# Fitting a minibinder to an HPt domain

The surface this binder covers is mostly helical, with a hydrophobic patch bordered by charged and polar side chains. It belongs to an HPt domain-containing protein from an Alphaproteobacteria bacterium.

Target sequence: MAAESEALQLIADEFVNSLPERMTAIEMAFDTLAKAPSEADLLNDFYHKVHNLAGSSGTFGFSQFSEIARKILNFLEPSIKGLSPLTDDVIRIVDPVLQELILESRAPVQLEGWL

Starting binder, 71 residues: MSSEEESEAKRERIIRLIIRLVRKMMREDDDEAILEALREAYREAGPEFPQIRKFIERLIRFVEDRMAFRA

Folding the sequences together gives this model.
């Protein structure tokens, strides 16, 4: 039990070690999207990157970090579903949430007993 | 090899496999193949490694969710 949990924690530690590169890619995808918000491929790319981060971080017990990422997904949902175009207003709303996500990524809080 | 040594070797092998599969998951490469490998790792772990089994189940759910989003 204790050795098993310790070994699995190495996986969560590897996830945290991957965060600088993943956040850089997400920030670049956001900047690219913000310059061309009507490009569906750019929207899908940014959305997929954030969605993968939200899912993986939640899986490894980083619930607060995952919820910040899901806020971004929620703002993008109408455009992903084709219900409305992605507007500059939405981009301006997402930007500070992304900055909050980047800040949290530097020392994300892991849920105690996450296994 | 004793029963305890055999069990420890199995645990180590399964953990190394899980780490490799998580790295592939992070690259978003071939989710169908990753899912099949996760299911096999689940079966191989068996009931003697319940925390490993629980973790594999969470990984399976994550991969399944990601695949459904793309479909």
């Amino acid at each position: 039990m204790a050795a098993e949990s310790e070994a699995l924690q190495l996986i969560a530690d590897e996830f945290v070690n991957s965060l600088p590169e993943r956040m850089t890619a997400i920030e670049m995808a956001f900047d690219t999207l913000a310059k061309a918000p009507s490009e569906a491929d750019l929207l899908n790319d940014f959305y997929h990157k954030v969605h993968n981060l939200a899912g993986s971080s939640g899986t490894f017990g980083f619930s607060q970090f995952s919820e910040i990422a899901r806020k971004i997904l929620n703002f993008l949902e109408p455009s992903i579903k084709g219900l409305s175009p992605l507007t500059d207003d939405v981009i301006r709303i997402v930007d500070p949430v992304l900055q909050e996500l980047i800040l949290e990524s530097r020392a994300p809080v892991q849920l105690e007993g996450w296994l | 090899m004793s029963s305890e040594e055999e069990s420890e070797a199995k645990r180590e092998r399964i953990i190394r496999l899980i780490i490799r599969l998580v790295r592939k998951m992070m690259r978003e490469d071939d989710d169908e193949a990753i899912l099949e490998a996760l299911r096999e790792a689940y079966r191989e772990a068996g009931p003697e490694f319940p925390q490993i089994r629980k973790f594999i189940e969470r990984l399976i759910r994550f991969v399944e969710d990601r695949m459904a989003f793309r479909a």

All structures and binding effects here are computed, and however believable, none has been measured. Every replacement is made in the binder, and the residues it touches belong to the target. Each mutant is built from and compared with the current lead, initially the starting design.

## 1. Position 28

Binder Glu28, in a loop, packs against and hydrogen-bonds to target Asn52. What does changing glutamate 28 to aspartate do?

Prediction: The mutant ranks about level and is not kept. The shorter side chain only grazes Asn52, suggesting that this hydrogen bond contributes little.

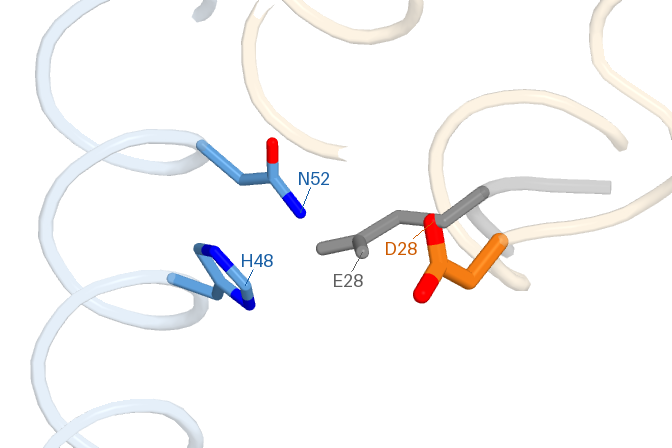
Glutamate 28 to aspartate near target His48 and Asn52, with the old side chain gray, the new one orange and target residues blue. These views use one predicted model apiece and draw its polar contacts as dashes; the text goes by what most predictions agree on, which may be fewer bonds.

## 2. Position 66

In helix 3, binder Arg66 also hydrogen-bonds to target Asn52. How does arginine 66 to tyrosine compare?

Prediction: This mutant is predicted to bind more tightly and becomes the current lead. The ring lies against His51 and Asn52, while binder Met25 gains a backbone hydrogen bond to Asn52 and binder Phe69 reaches His51. A flat aromatic face probably suits this polar surface.

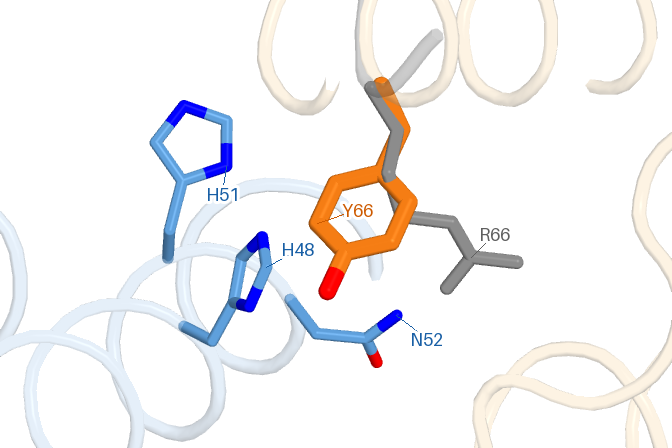
Arginine 66 to tyrosine beside target His48, His51 and Asn52.

## 3. Position 11

Binder Arg11, in helix 1, rests on target Ala3, Glu4 and Ala7. What follows from arginine 11 to histidine?

Prediction: The mutant ranks far lower. Histidine touches only Glu4, and binder Ile15, Ile19 and Ile52 each lose a contact. A short, rigid ring may be unable to follow the target helix as a flexible chain can.

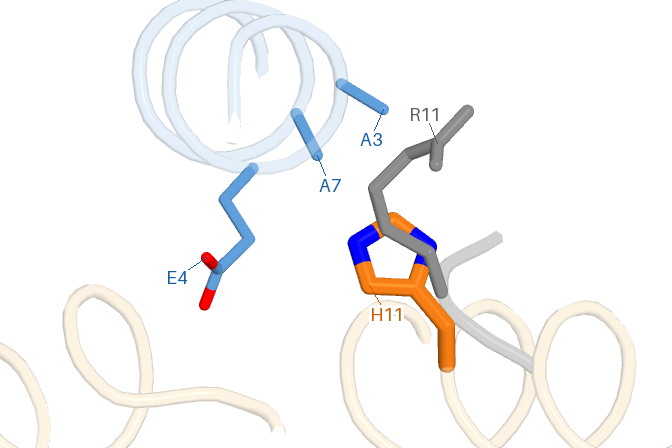
Arginine 11 to histidine near target Ala3, Glu4 and Ala7.

## 4. Positions 52, 58 and 59

Binder Ile52 packs on target Glu4 and Leu8, with a backbone hydrogen bond to Glu4. Binder Arg58 hydrogen-bonds to the backbone of target Thr59 and Trp114, and binder Leu59 brushes Thr59 and Phe60. What happens with isoleucine 52 to valine, arginine 58 to methionine and leucine 59 to isoleucine?

Prediction: The mutant ranks much lower, with no reliable binding arrangement. Methionine cannot make arginine's hydrogen bonds, but any of the three replacements could be responsible.

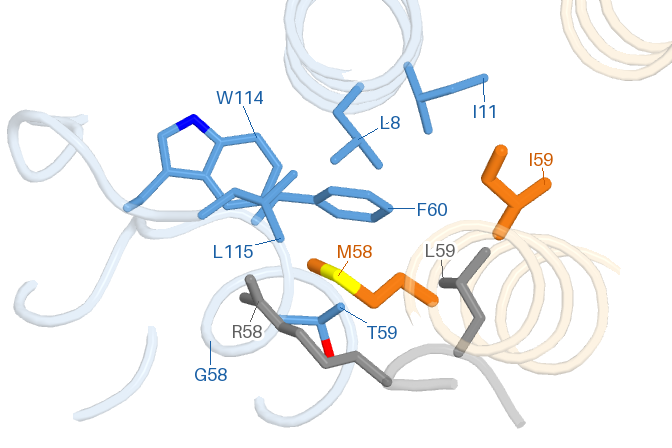
Arginine 58 to methionine and leucine 59 to isoleucine near target Thr59, Phe60 and Trp114.

## 5. Position 69

Near the end of helix 3, binder Phe69 covers target Tyr47, His48 and His51. What is the effect of phenylalanine 69 to proline?

Prediction: Binding is predicted to be far weaker. Proline holds no stable contact, and although binder Arg58 and Leu59 gain packing, helix 1 loses some. Lacking a backbone NH, proline probably distorts the end of its helix.

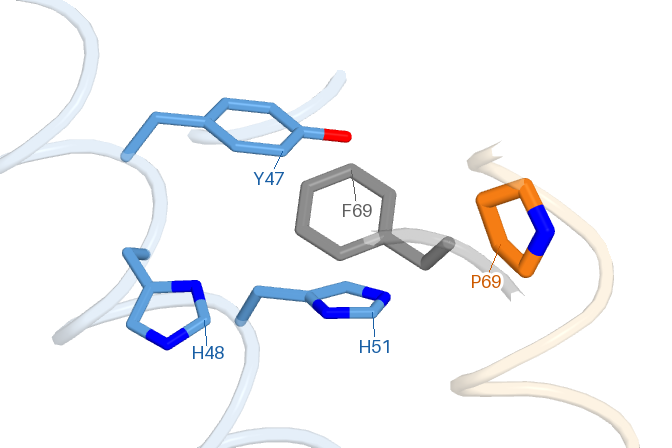
Phenylalanine 69 to proline near target Tyr47, His48 and His51.

## 6. Positions 52, 55 and 66

Binder Ile52 meets target Glu4 and Leu8, and binder Tyr66 meets His51 and Asn52. Binder Phe55 sits among target Leu8, Ile11, Phe60, Trp114 and Leu115. How do isoleucine 52 to tyrosine, phenylalanine 55 to glutamine and tyrosine 66 to glutamine fare?

Prediction: The mutant ranks far lower and has no trustworthy modelled placement. A polar amide in the hydrophobic patch is one plausible cause, though it is not tested alone.

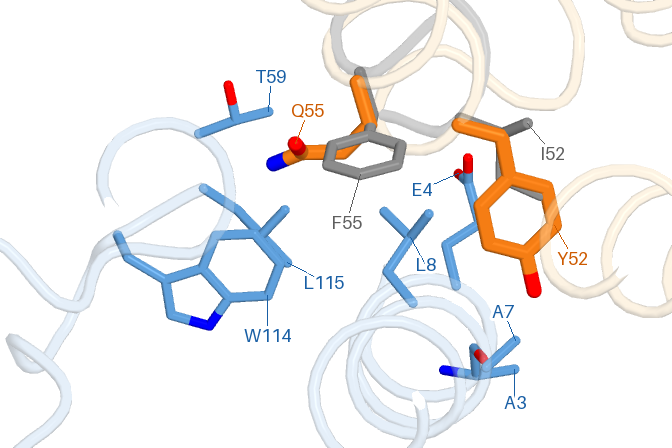
Phenylalanine 55 to glutamine and isoleucine 52 to tyrosine, laid onto the earlier design's pose, near target Glu4, Leu8 and Trp114.

## 7. Positions 22, 49, 52 and 59

Binder Val22 touches target Ile11 and Phe60, binder Phe49 and Ile52 touch Glu4, and binder Leu59 skims Thr59 and Phe60. What comes of valine 22 to phenylalanine, phenylalanine 49 to lysine, isoleucine 52 to glutamate and leucine 59 to histidine?

Prediction: This combination ranks much lower, and its position on the target is uncertain. Crowding at 22 or a negative charge beside Glu4 might contribute.

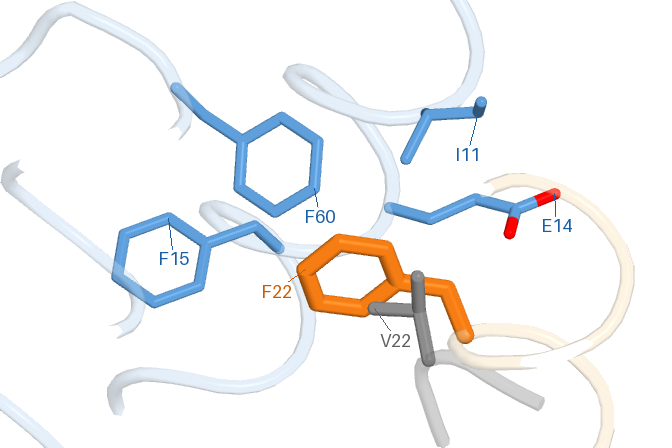
Valine 22 to phenylalanine near target Ile11, Phe15 and Phe60.

## 8. Position 49

From a loop, binder Phe49 leans on target Glu4. What does phenylalanine 49 to glutamate do?

Prediction: The mutant is predicted to bind far more weakly. Two negative charges now sit close together and presumably repel, and binder Arg11, Ile15 and Met26 each lose a contact.

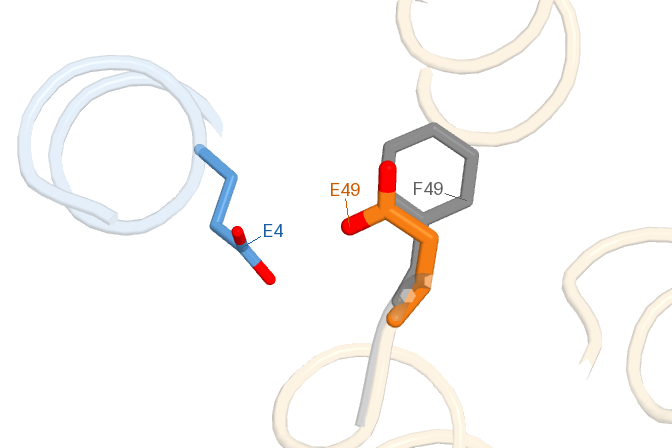
Phenylalanine 49 to glutamate beside target Glu4, with the old binder laid onto the new pose.

## 9. Positions 23, 26, 62 and 70

Binder Arg23 forms a salt bridge with target Glu14, and binder Met26 touches Phe15, Ser18 and Arg22. Binder Phe62 covers target Asn52, Gly55 and Ser56, and binder Arg70 meets His48. What results from arginine 23 to phenylalanine, methionine 26 to leucine, phenylalanine 62 to leucine and arginine 70 to leucine?

Prediction: The mutant ranks far lower. The salt bridge disappears, Leu26 misses Phe15, Leu62 keeps only Gly55, and Leu70 has no lasting contact. These losses may add up.

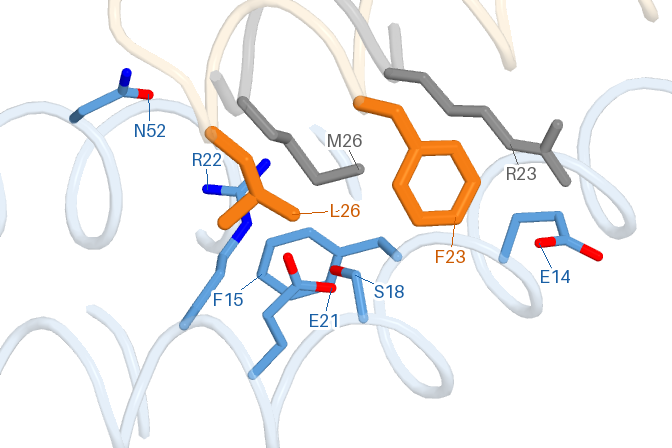
Methionine 26 to leucine and arginine 23 to phenylalanine near target Glu14, Phe15, Ser18 and Arg22.

## 10. Positions 49, 66 and 70

Binder Phe49 contacts target Glu4, binder Tyr66 contacts His51 and Asn52, and binder Arg70 contacts His48. How do phenylalanine 49 to leucine, tyrosine 66 to lysine and arginine 70 to leucine perform?

Prediction: Much weaker binding is expected. Both leucines keep the old partners, but lysine scarcely reaches His51 or Asn52. Losing the tyrosine ring is a likely, unproven contributor.

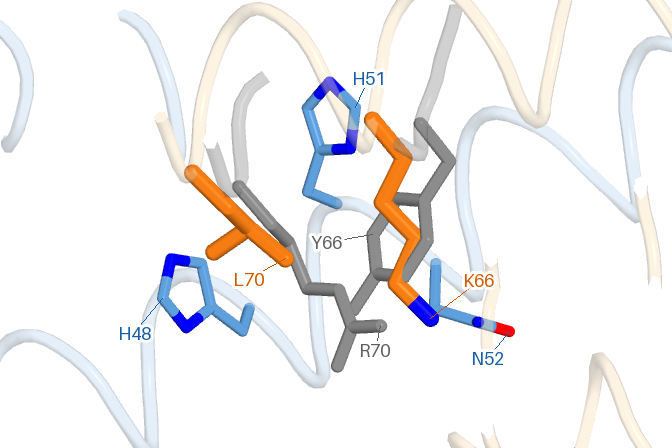
Tyrosine 66 to lysine and arginine 70 to leucine near target His48, His51 and Asn52.

## 11. Positions 15, 28, 52 and 69

Binder Ile15 packs on target Ala7 and Ile11, and binder Glu28 on Asn52. Binder Ile52 meets target Glu4 and Leu8, and binder Phe69 meets Tyr47, His48 and His51. What about isoleucine 15 to valine, glutamate 28 to glutamine, isoleucine 52 to leucine and phenylalanine 69 to glutamate?

Prediction: The mutant ranks lower. Leu52 stops packing on Glu4, Glu69 misses His48, and binder Val22 loses target Ile11. Most contacts survive, leaving the cause unclear.

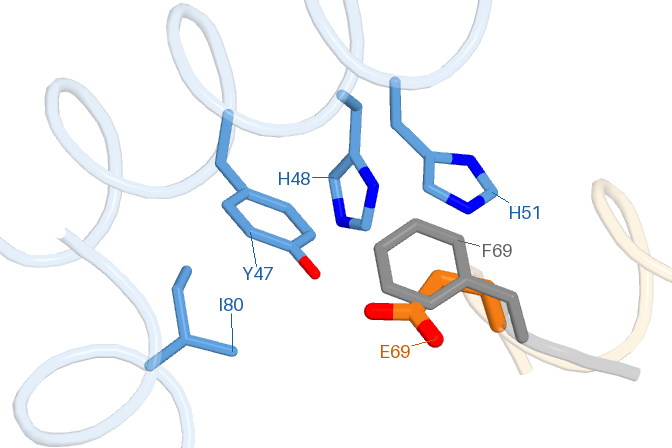
Phenylalanine 69 to glutamate near target Tyr47, His48 and His51.

## 12. Position 26

Binder Met26, in helix 1, lies against target Phe15, Ser18 and Arg22. What does methionine 26 to phenylalanine bring?

Prediction: Tighter binding is predicted, making this the current lead. The ring keeps those partners and adds Glu14, Ser56 and Phe60, although binder Val22 and Arg23 each give up some packing. It appears to fill the space between the target's helices more completely.

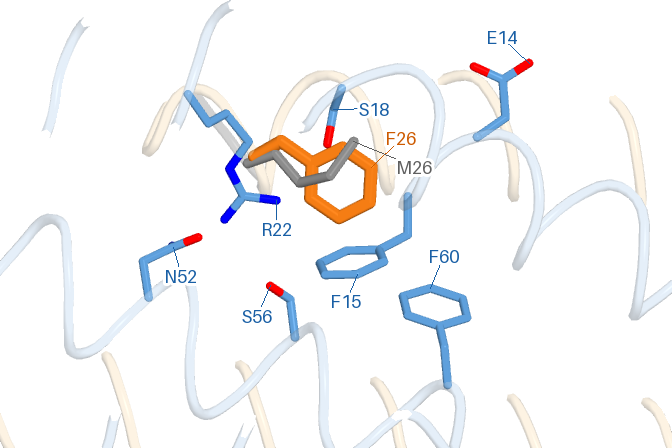
Methionine 26 to phenylalanine among target Glu14, Phe15, Ser18, Arg22, Ser56 and Phe60.

## 13. Position 50

At the start of helix 3, binder Pro50 just brushes target Met1 and Glu4. How does proline 50 to glutamine rank?

Prediction: The ranking is essentially unchanged, so proline stays. Glutamine only grazes Glu4, as might be expected at the rim of an interface.

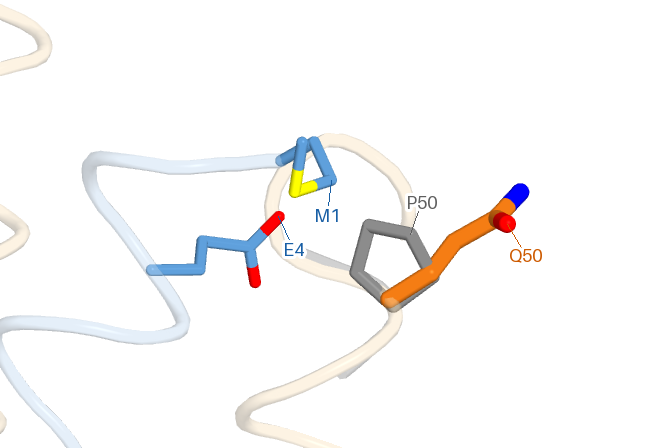
Proline 50 to glutamine near target Met1 and Glu4.

## 14. Positions 18, 52, 55 and 62

Binder Ile18 touches target Ile11, and binder Ile52 touches Glu4 and Leu8. Binder Phe55 occupies the hydrophobic patch, and binder Phe62 covers target Asn52, Gly55 and Ser56. What follows from isoleucine 18 to leucine, isoleucine 52 to threonine, phenylalanine 55 to leucine and phenylalanine 62 to glutamine?

Prediction: The mutant ranks higher, and all four replacements enter the current lead. Binder Thr52 adds a hydrogen bond to target Glu4, and binder Gln62 adds one to target Thr59. Both leucines pack on Ile11, with Leu55 also retaining Phe60 and Trp114. Pairing polar groups while keeping the patch covered may explain the joint gain.

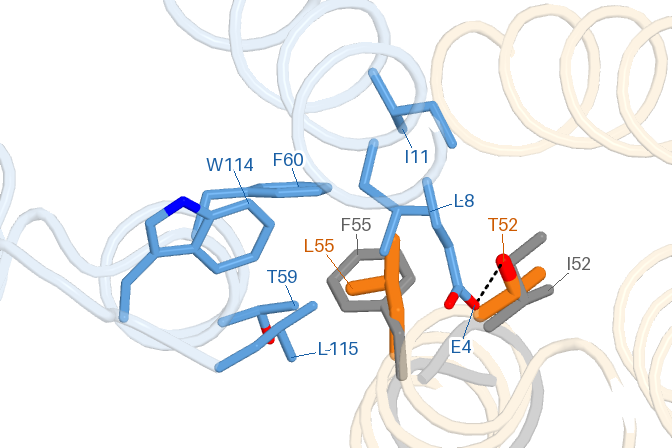
Phenylalanine 55 to leucine and isoleucine 52 to threonine near target Glu4, Leu8, Ile11, Phe60 and Trp114.

## 15. Positions 19, 28 and 51

Binder Ile19 packs on target Ile11 and Glu14, and binder Glu28 on Asn52. Binder Gln51 hydrogen-bonds to Ser5 and, through backbone, to Glu4. What happens with isoleucine 19 to glutamate, glutamate 28 to leucine and glutamine 51 to phenylalanine?

Prediction: The mutant is predicted to bind much more weakly. Leu28 keeps Asn52, and Phe51 gains Leu115 but loses the Ser5 bond. Glu19 sits close to target Glu14, making repulsion a likely factor.

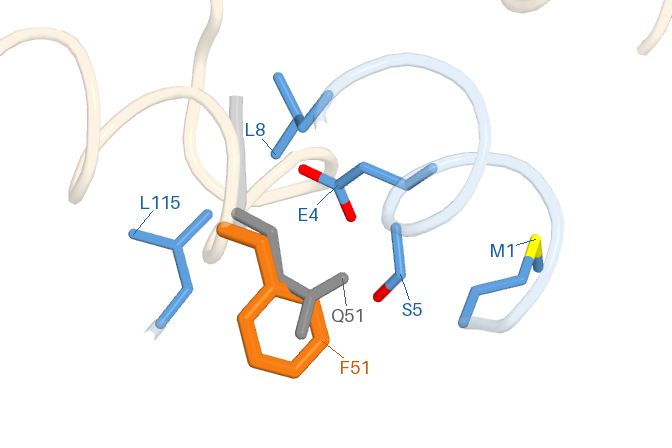
Glutamine 51 to phenylalanine near target Glu4, Ser5 and Leu115.

## 16. Positions 11, 49 and 69

Binder Arg11 now only skims target Ala3, Glu4 and Ala7. Binder Phe49 meets Glu4, and binder Phe69 meets Tyr47, His48 and His51. How do arginine 11 to methionine, phenylalanine 49 to leucine and phenylalanine 69 to alanine compare?

Prediction: This mutant ranks higher and takes over as the current lead. Met11 packs on Ala3 and Glu4, Leu49 keeps Glu4, and Ala69 touches only His51. Methionine's closer fit may help, though credit cannot be separated. The ring at 69 seems dispensable.

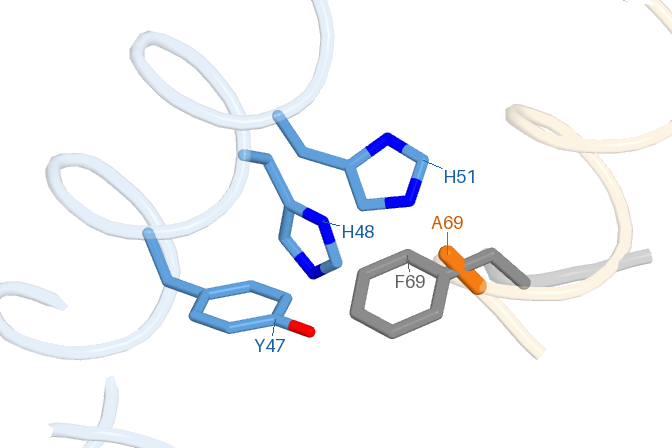
Phenylalanine 69 to alanine near target Tyr47, His48 and His51.

## 17. Positions 18, 19 and 26

Binder Leu18 and Ile19 rest on target Ile11, and binder Phe26 spans the site around Phe15 and Phe60. What comes of leucine 18 to arginine, isoleucine 19 to methionine and phenylalanine 26 to leucine?

Prediction: The mutant ranks far lower, with no dependable modelled complex. A charge against Ile11 and the loss of the ring are both possible causes.

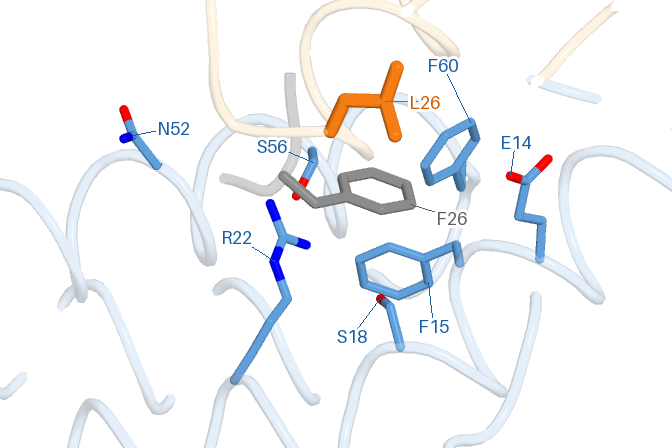
Phenylalanine 26 to leucine near target Phe15, Ser18, Arg22 and Phe60.

## 18. Position 22

Binder Val22, in helix 1, packs against target Ile11. What is the effect of valine 22 to serine?

Prediction: Weaker binding is predicted. Serine loses Ile11 and only grazes Phe60, while binder Phe26 loses Ser56 and Phe60. Valine's nonpolar bulk probably helps seat the neighbouring ring.

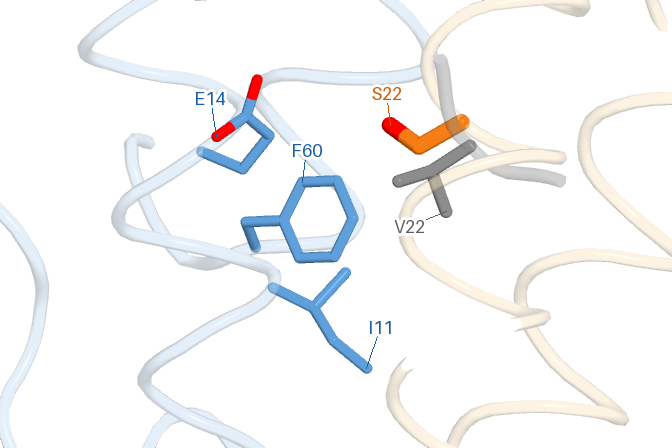
Valine 22 to serine near target Ile11, Glu14 and Phe60.

## 19. Position 51

Binder Gln51 packs on target Glu4 and shares a backbone hydrogen bond with it. What does glutamine 51 to leucine do?

Prediction: The two designs rank about equally, and glutamine stays. Leucine keeps both interactions and also touches Ser5. Because the bond uses the backbone, side-chain identity may matter little.

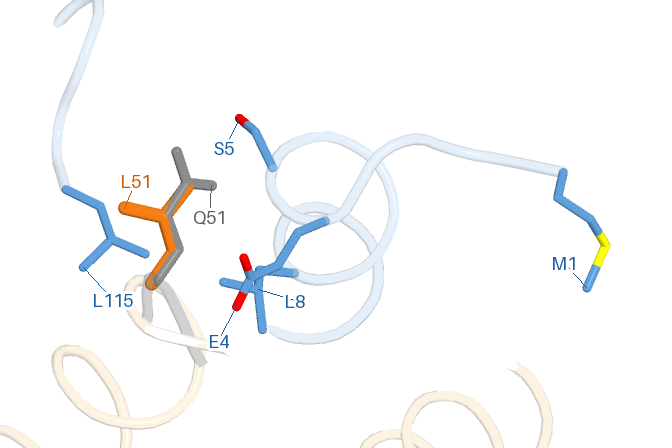
Glutamine 51 to leucine near target Glu4 and Ser5.

## What this target wants from a binder

The best design is mutant 16, which ranks far above the start and has a confidently predicted interface. It carries the replacements from mutants 2, 12, 14 and 16.

Final sequence: MSSEEESEAKMERIIRLLIRLVRKMFREDDDEAILEALREAYREAGPELPQTRKLIERLIRQVEDYMAARA

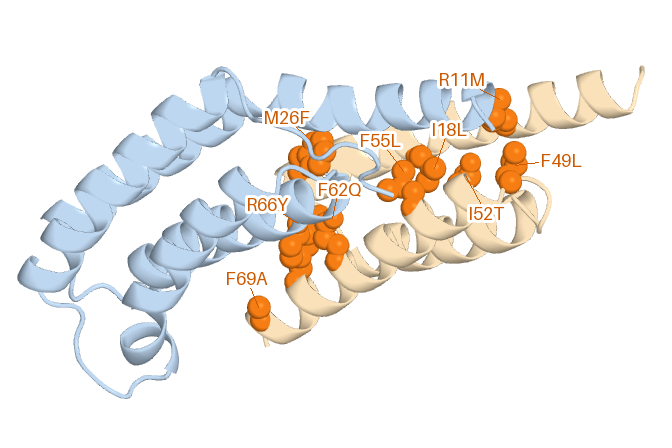
The final complex, with the target pale blue, the binder pale orange and side chains that differ from the start as orange spheres.

The predictions favor nonpolar cover for target Ile11, Phe60 and Trp114, supplied by binder Ile15, Leu18, Ile19, Val22 and Leu55. The clearest individual gains are aromatic: binder Phe26 against target Phe15 and Phe60, and binder Tyr66 against target His51 and Asn52.

Around that core, the favored design pairs polar groups: binder Arg23 with target Glu14, binder Thr52 with target Glu4, and binder Arg58 and Gln62 with target Thr59. Binder Met11 and Leu49 pack against Glu4. These choices rest on combined replacements or retained contacts, so their separate worth is less certain. Binder positions 28, 50 and 51 tolerate the single replacements tried.

The predictions disfavor negative charge beside target Glu4 and probably Glu14. In the binder, they also argue against histidine at 11, serine at 22 and proline at 69.